Mutating a minibinder against ribosome-binding factor A

The starting design was a 78-residue minibinder that laid two helices across ribosome-binding factor A from Bacillota. All structures and binding effects described here were computed, not measured.

Target: MNSKRKNRLKQDIKRYLSSIIHNDVKDPRLNEHVSITEVRITEDMKFAKVYISAIGSDKNRKETVEILNKAKGYIRKELSSKLTTRFTPELNFYLDESIENSIRINELLKGLENEKE

Starting binder: MSKEERKEIVRLIIQTFAVIANYSKNIIDELNRLYDLIEEGKEEHKEAEKSIIEYIIWAIRQIESATELAKNLFRMLL

Co-folded model of the target and the binder:
Amino acid sequence: MNSKRKNRLKQDIKRYLSSIIHNDVKDPRLNEHVSITEVRITEDMKFAKVYISAIGSDKNRKETVEILNKAKGYIRKELSSKLTTRFTPELNFYLDESIENSIRINELLKGLENEKE
Amino acid sequence: MSKEERKEIVRLIIQTFAVIANYSKNIIDELNRLYDLIEEGKEEHKEAEKSIIEYIIWAIRQIESATELAKNLFRMLL
Repeated sequence: MNSKRKNRLKQDIKRYLSSIIHNDVKDPRLNEHVSITEVRITEDMKFAKVYISAIGSDKNRKETVEILNKAKGYIRKELSSKLTTRFTPELNFYLDESIENSIRINELLKGLENEKE
Repeated sequence: MSKEERKEIVRLIIQTFAVIANYSKNIIDELNRLYDLIEEGKEEHKEAEKSIIEYIIWAIRQIESATELAKNLFRMLL
């Protein structure tokens, strides 16, 4: 699959998963501010890593990922009905921690800066 | 309010604007796709066009919700 088709597939998956998670995953613990930040698909199109962010505590955000992974078979089935491809990749959900990592790195760097004075 | 509670509220505000930025980027990507589909003008694309428009409207609502949350979090810092 060329990179243009792969990028379009990633966009389609991101869009359809957003709808499925918002409308079809009926878990009251699911964070209402879940967003998909990135979809990574293997070259053979068998697997997709889906990175999500959410607004909340570390505990709530980790719980959100657990809920989505427990529902991943159902979510994949719903996704397959919307994709035009022959195969729907297997899904795994991960927490996007880029913001939290940036904050933690900033705090560490400030601590090192103060020690060198 | 404690120093640690105030820092947690700021962290939540940072997360809120990250979500807004992500939805905005997604909307732009989908608008570029929509522009291409309209240019091609094929009847078989009409369902995809509808799906994209419905997503964008939904994403705008998420931005509105996140913006309202951010305003409330800022009020807590006052």

Helix 1 ran from the target's I55–G56 loop and I99, past its S35 strand, to a basic helix bearing target R8, K14 and R15. Helix 2 lay along target R15, S18 and H22. Below, residues belong to the binder unless assigned to the target.

1. N22→G + Y23→F + W58→F ranked level with the start, which remained the baseline. Hydrogen bonds to target H22 and the V34–I36 strand disappeared, while S65 gained one to target H33. Either the lost bonds mattered little or other changes offset them.

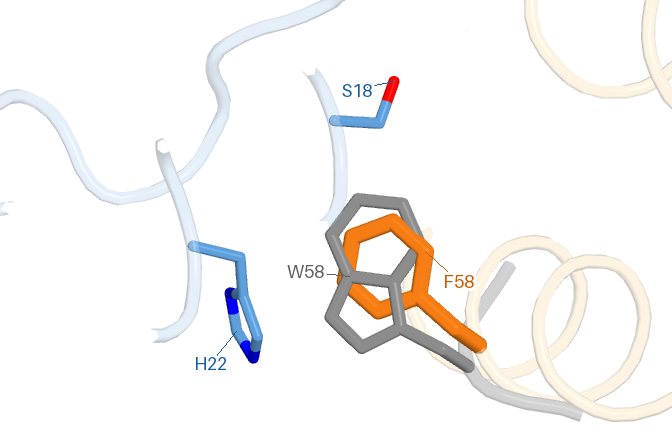
W58→F beside target S18 and H22, with the old side chain gray, the new one orange and target residues blue. Throughout, dashed lines are the polar contacts of just the one model drawn; the description keeps to bonds found in a majority of the models.

2. A18→F left predicted affinity about the same and was not kept. Alanine touched only target I99; the ring also reached target T37 and S53, so there seemed to be room for bulk but little reward.

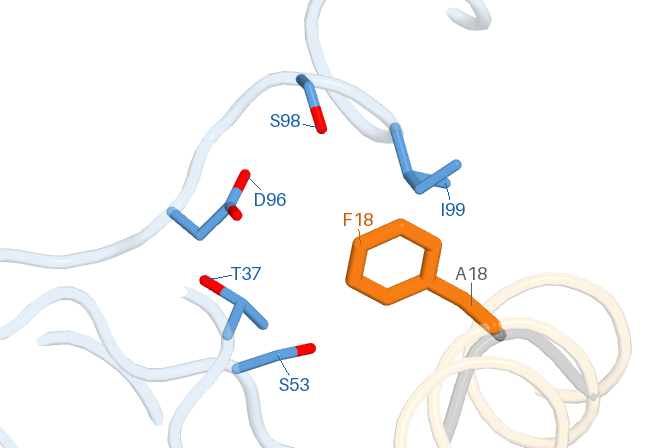
A18→F with target T37, S53 and I99.

3. L12→Q made no appreciable difference to the ranking, and the baseline stood. Both side chains rested against target G56, suggesting that this loop contact did not require a hydrophobic residue.

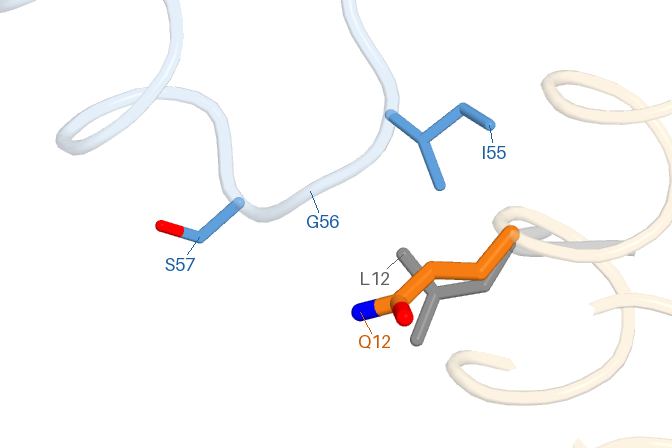
L12→Q beside target I55, G56 and S57.

4. L12→Y also ranked alongside the baseline and was set aside. Tyrosine extended the contact from target G56 to S57 and hydrogen-bonded to the latter's backbone, without evident benefit.

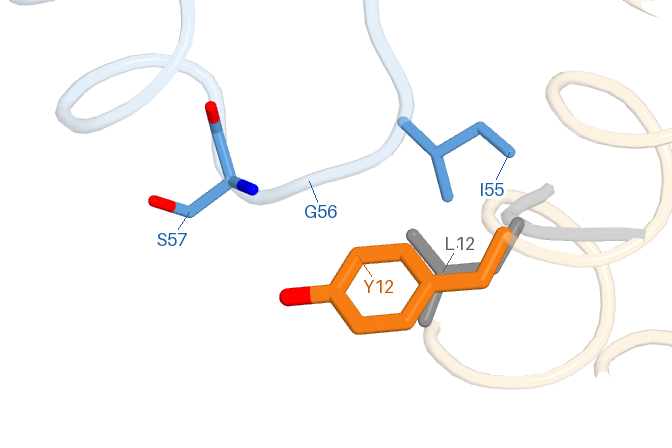
L12→Y beside target I55, G56 and S57.

5. R33→Y was expected to enhance affinity and became the baseline. Arginine had sat near the like charge of target R8. Tyrosine lay against target R8, Q11 and D12, hydrogen-bonding to the aspartate, and E40 gained a salt bridge to target R8. A neutral ring probably relieved repulsion while improving packing.

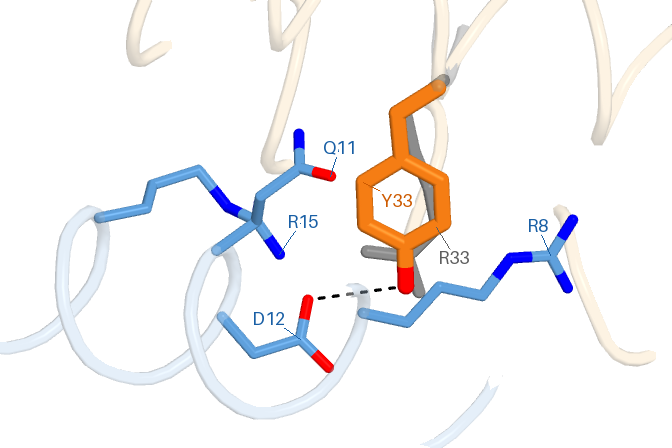
R33→Y among target R8, Q11, D12 and R15.

6. D29→N + E30→A + I52→V ranked far lower and was dropped. Alanine gave up E30's salt bridge to target R15 and hydrogen bond to target Q11, and the shorter valine scarcely reached that arginine. Position 29 lost its backbone bond to target Q11, and Y33 lost target Q11 and D12. Uncovering target R15 was a plausible cause, though no mutation was isolated.

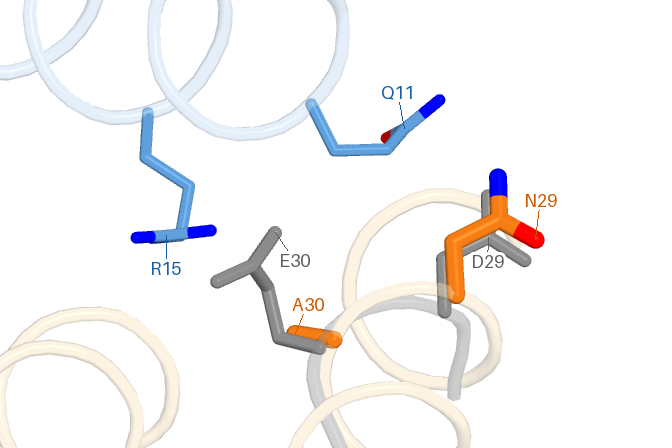
E30→A and D29→N with target Q11 and R15.

7. V19→F + I28→T + Q62→R was expected to be a stronger binder, and all three mutations were carried forward. Valine had met only target I55, whereas phenylalanine also covered target H33, V34 and S35. R62 just grazed target H22, and position 28 had no lasting contact before or after. The ring's broader footprint was the likeliest explanation, but it was never tested alone.

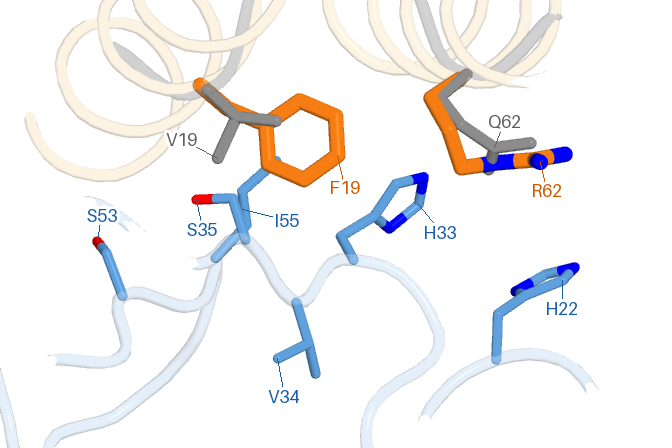
V19→F and Q62→R with target H22, H33, V34, S35 and I55.

8. E40→D + Y55→S was expected to reduce affinity and was discarded. Aspartate, a methylene shorter, lost the salt bridges that E40 now made to target K4 and R8. Serine still touched target R15, but I52 no longer did, and Y33's bond to target D12 broke. Either shortening could have loosened this end of the interface.

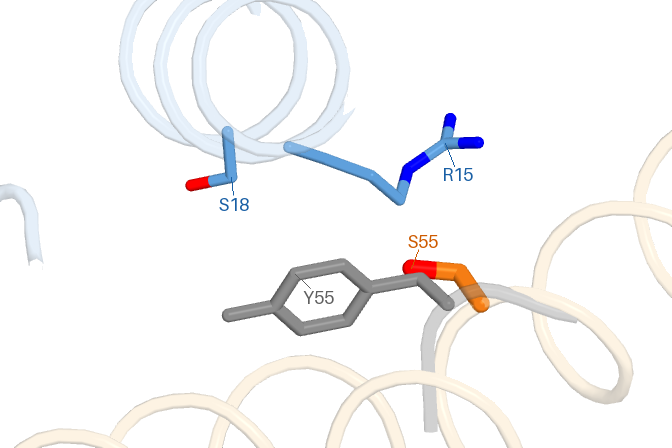
Y55→S beside target R15 and S18.

9. Y33→F + Y55→Q ranked far below the baseline. Lacking the hydroxyl, F33 retained target R8 but lost target Q11 and the bond to target D12. Glutamine stayed against target R15, while E40's salt bridges and E30's bond to target Q11 vanished. One or both tyrosines may have supported this polar network.

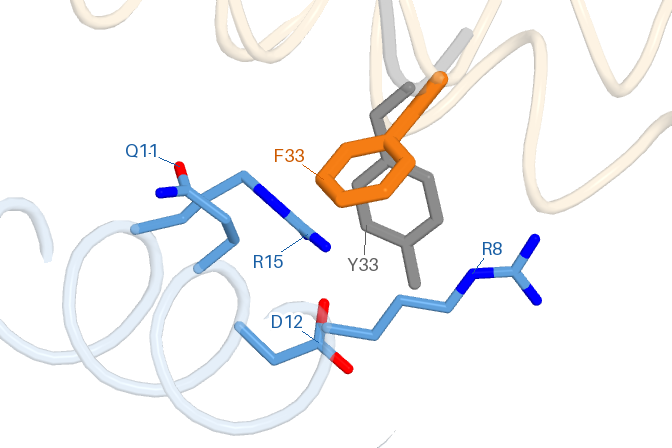
Y33→F among target R8, Q11, D12 and R15.

10. S51→E left the ranking essentially unchanged and was not adopted. Its hydrogen bond moved from target R15 to Y16, with no salt bridge from the new carboxylate. E30 paired with target R8, but N22 and Y23 lost bonds to the target strand, perhaps an even trade.

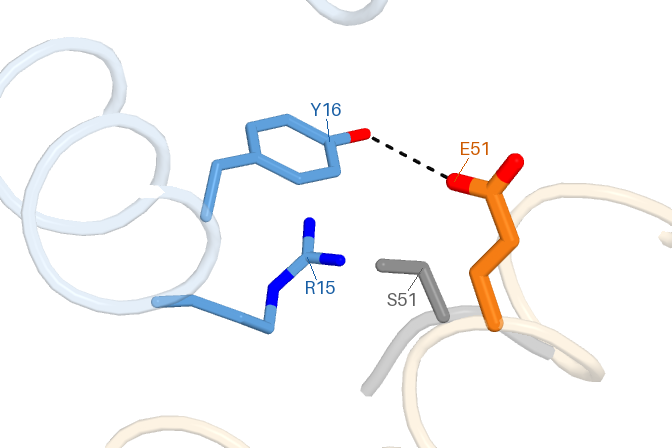
S51→E beside target R15 and Y16.

11. R62→K was predicted to bind about as well as the baseline, so arginine stayed. Where arginine had brushed target H22, lysine hydrogen-bonded to it and to the backbone of target E32. Such bonds may barely repay the cost of displacing water.

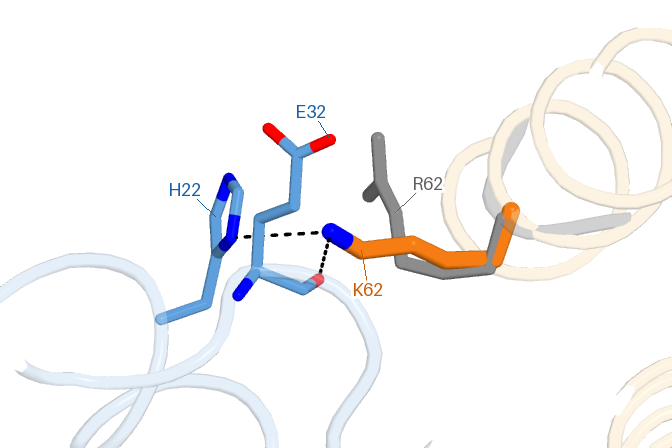
R62→K with target H22 and E32.

12. L37→I + Y55→K was expected to be a much weaker binder and was rejected. L37 had skimmed target R8, and Y55 had lain against target R15. The mutant could not be placed reliably on the target, so repulsion between lysine and target R15 remained a chemical guess.

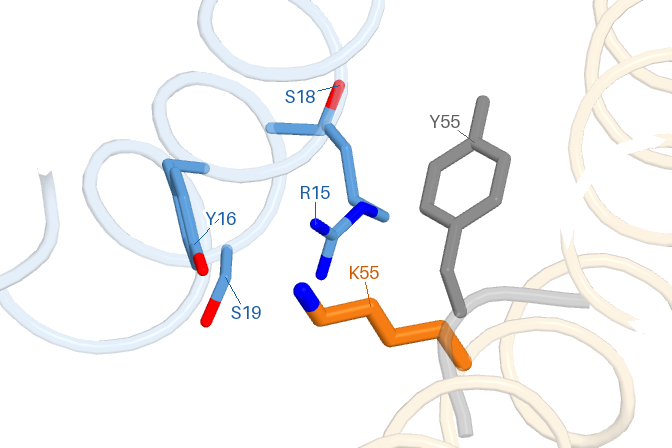
Y55→K with target R15, Y16, S18 and S19.

13. A66→P ranked lower, leaving the baseline in place. Alanine had hardly reached target H33, while proline contacted both target H33 and I55. However, Y23 and Y33 lost their bonds to target V34 and D12. Proline lacks the backbone NH that helices rely on, and may have distorted helix 2.

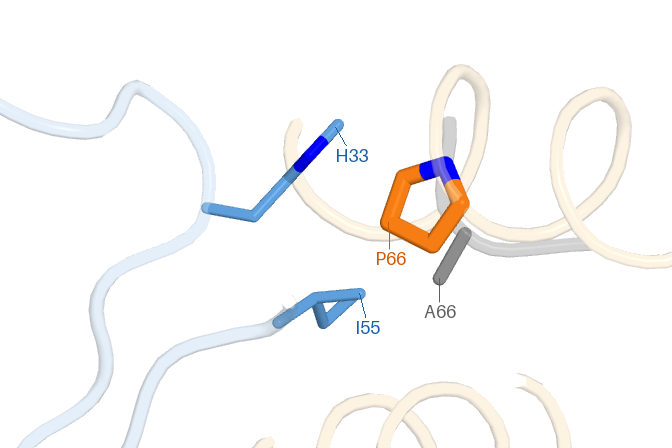
A66→P beside target H33 and I55.

14. With R62→L, expected affinity fell, and the mutant was dropped. Leucine made fuller contact with target H22, yet I14 lost target I103 and Y33 lost target Q11 and D12. Since lysine was tolerated, the site may prefer a long, positive side chain; the local contacts did not explain the decline.

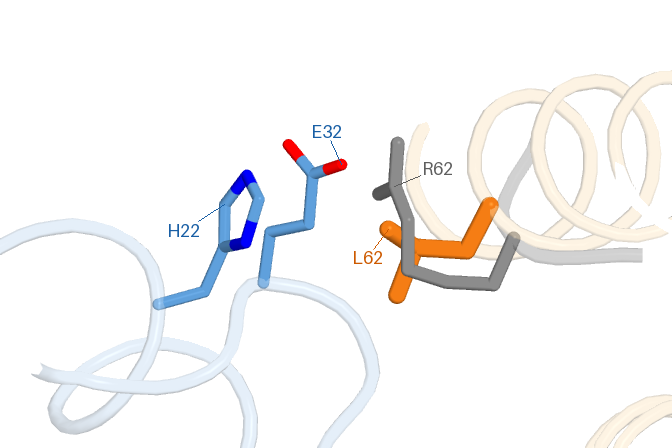
R62→L with target H22 and E32.

15. R11→Q + Y33→K + E40→A was expected to reduce affinity sharply and went no further. Glutamine exchanged R11's bond to the target G56 backbone for contact with target I103. Lysine paired with target D12 but approached the positive target R15, and alanine removed the bridges to target K4 and R8. A more positive surface probably suited this basic helix poorly, though the effects could not be separated.

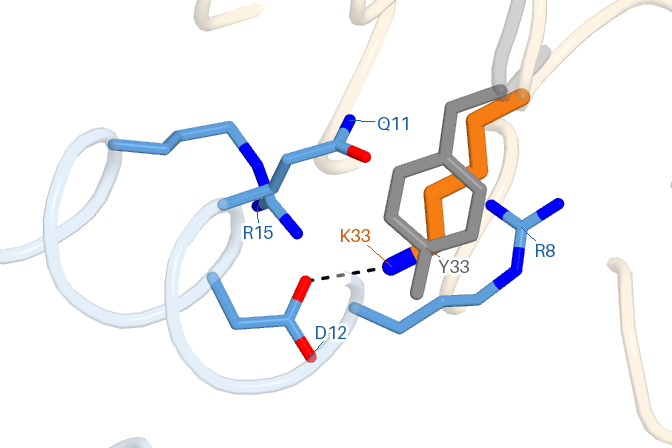
Y33→K among target R8, Q11, D12 and R15.

16. S51→E + W58→F ranked higher and became the baseline. E51 replaced serine's hydrogen bond to target R15 with a salt bridge and also bonded to target Y16. F58 kept target S18 and H22 and added target S19, while R62 and S65 gained bonds to target H22 and E32. S51→E had been neutral alone, and W58→F had appeared in a neutral triple mutant, so the smaller ring may have let helix 2 settle where glutamate could pair.

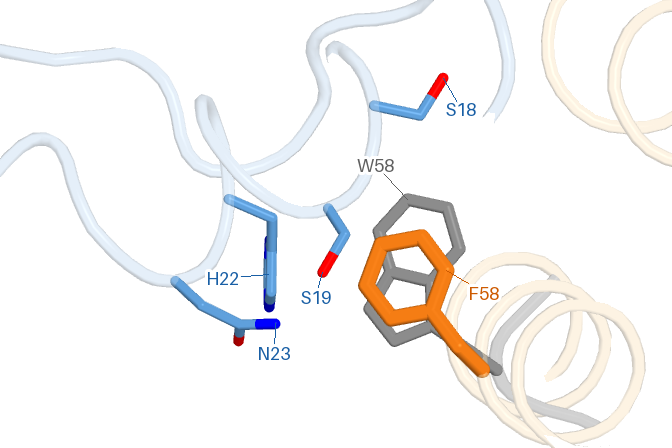
W58→F beside target S18, S19, H22 and N23.

17. R11→L + F19→A + F58→Y was expected to bind far more weakly and was not kept. Leucine lost the bond to target G56, alanine surrendered the target H33–S35 patch, and tyrosine retained only target H22. Q15's bond to target E100 and E51's salt bridge also went. With losses at every mutated site, none could be singled out.

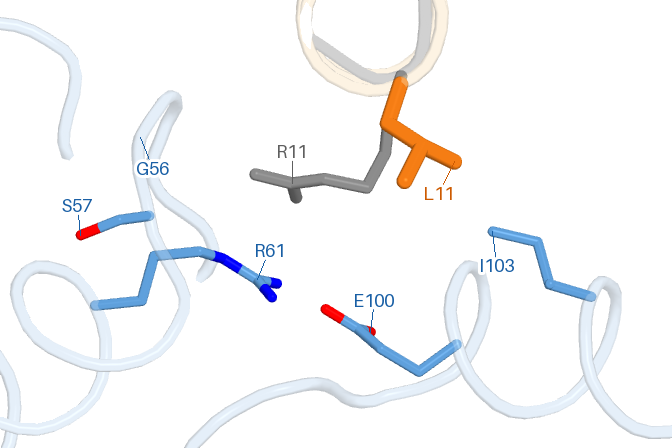
R11→L with target G56, R61, E100 and I103.

The best design was mutant 16, which ranked far higher than the start and had a confidently predicted interface. It carried V19→F + I28→T + R33→Y + S51→E + W58→F + Q62→R.

Final binder: MSKEERKEIVRLIIQTFAFIANYSKNITDELNYLYDLIEEGKEEHKEAEKEIIEYIIFAIRRIESATELAKNLFRMLL

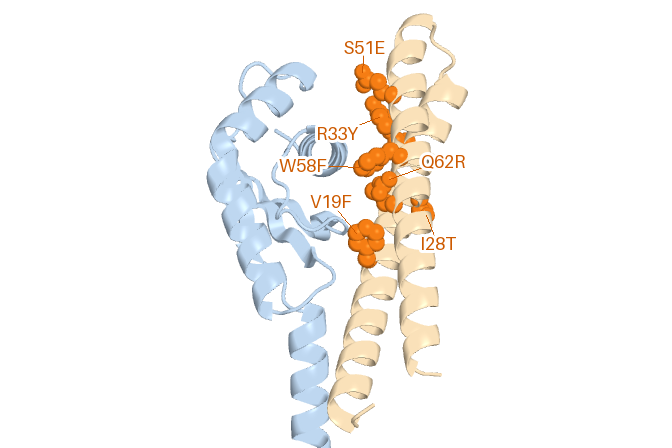
The final complex, with the target pale blue, the binder pale orange and side chains that differ from the start as orange spheres.

Along the target's basic helix, the predictions favored long acidic side chains and aromatic rings: E30, E51 and Y55 around target R15, Y33 against target R8, and F58 over target S18, S19 and H22. Glutamate was also retained at 40, although its salt bridges, like Y33's bond to target D12, were absent from the final model.

At the other end, they favored a broad hydrophobic ring at 19, spanning target H33–S35 and I55, with R11 and Q15 hydrogen-bonding to the target G56 backbone. Position 62 accepted arginine or lysine, while 12 and 18 tolerated larger residues without gain.

The predictions disfavored proline at 66, leucine at 62 and positive charge at 33. Replacing Y55 or shortening R11, F19, E30, E40 or I52 also accompanied lower rankings, though that evidence came only from combined mutations.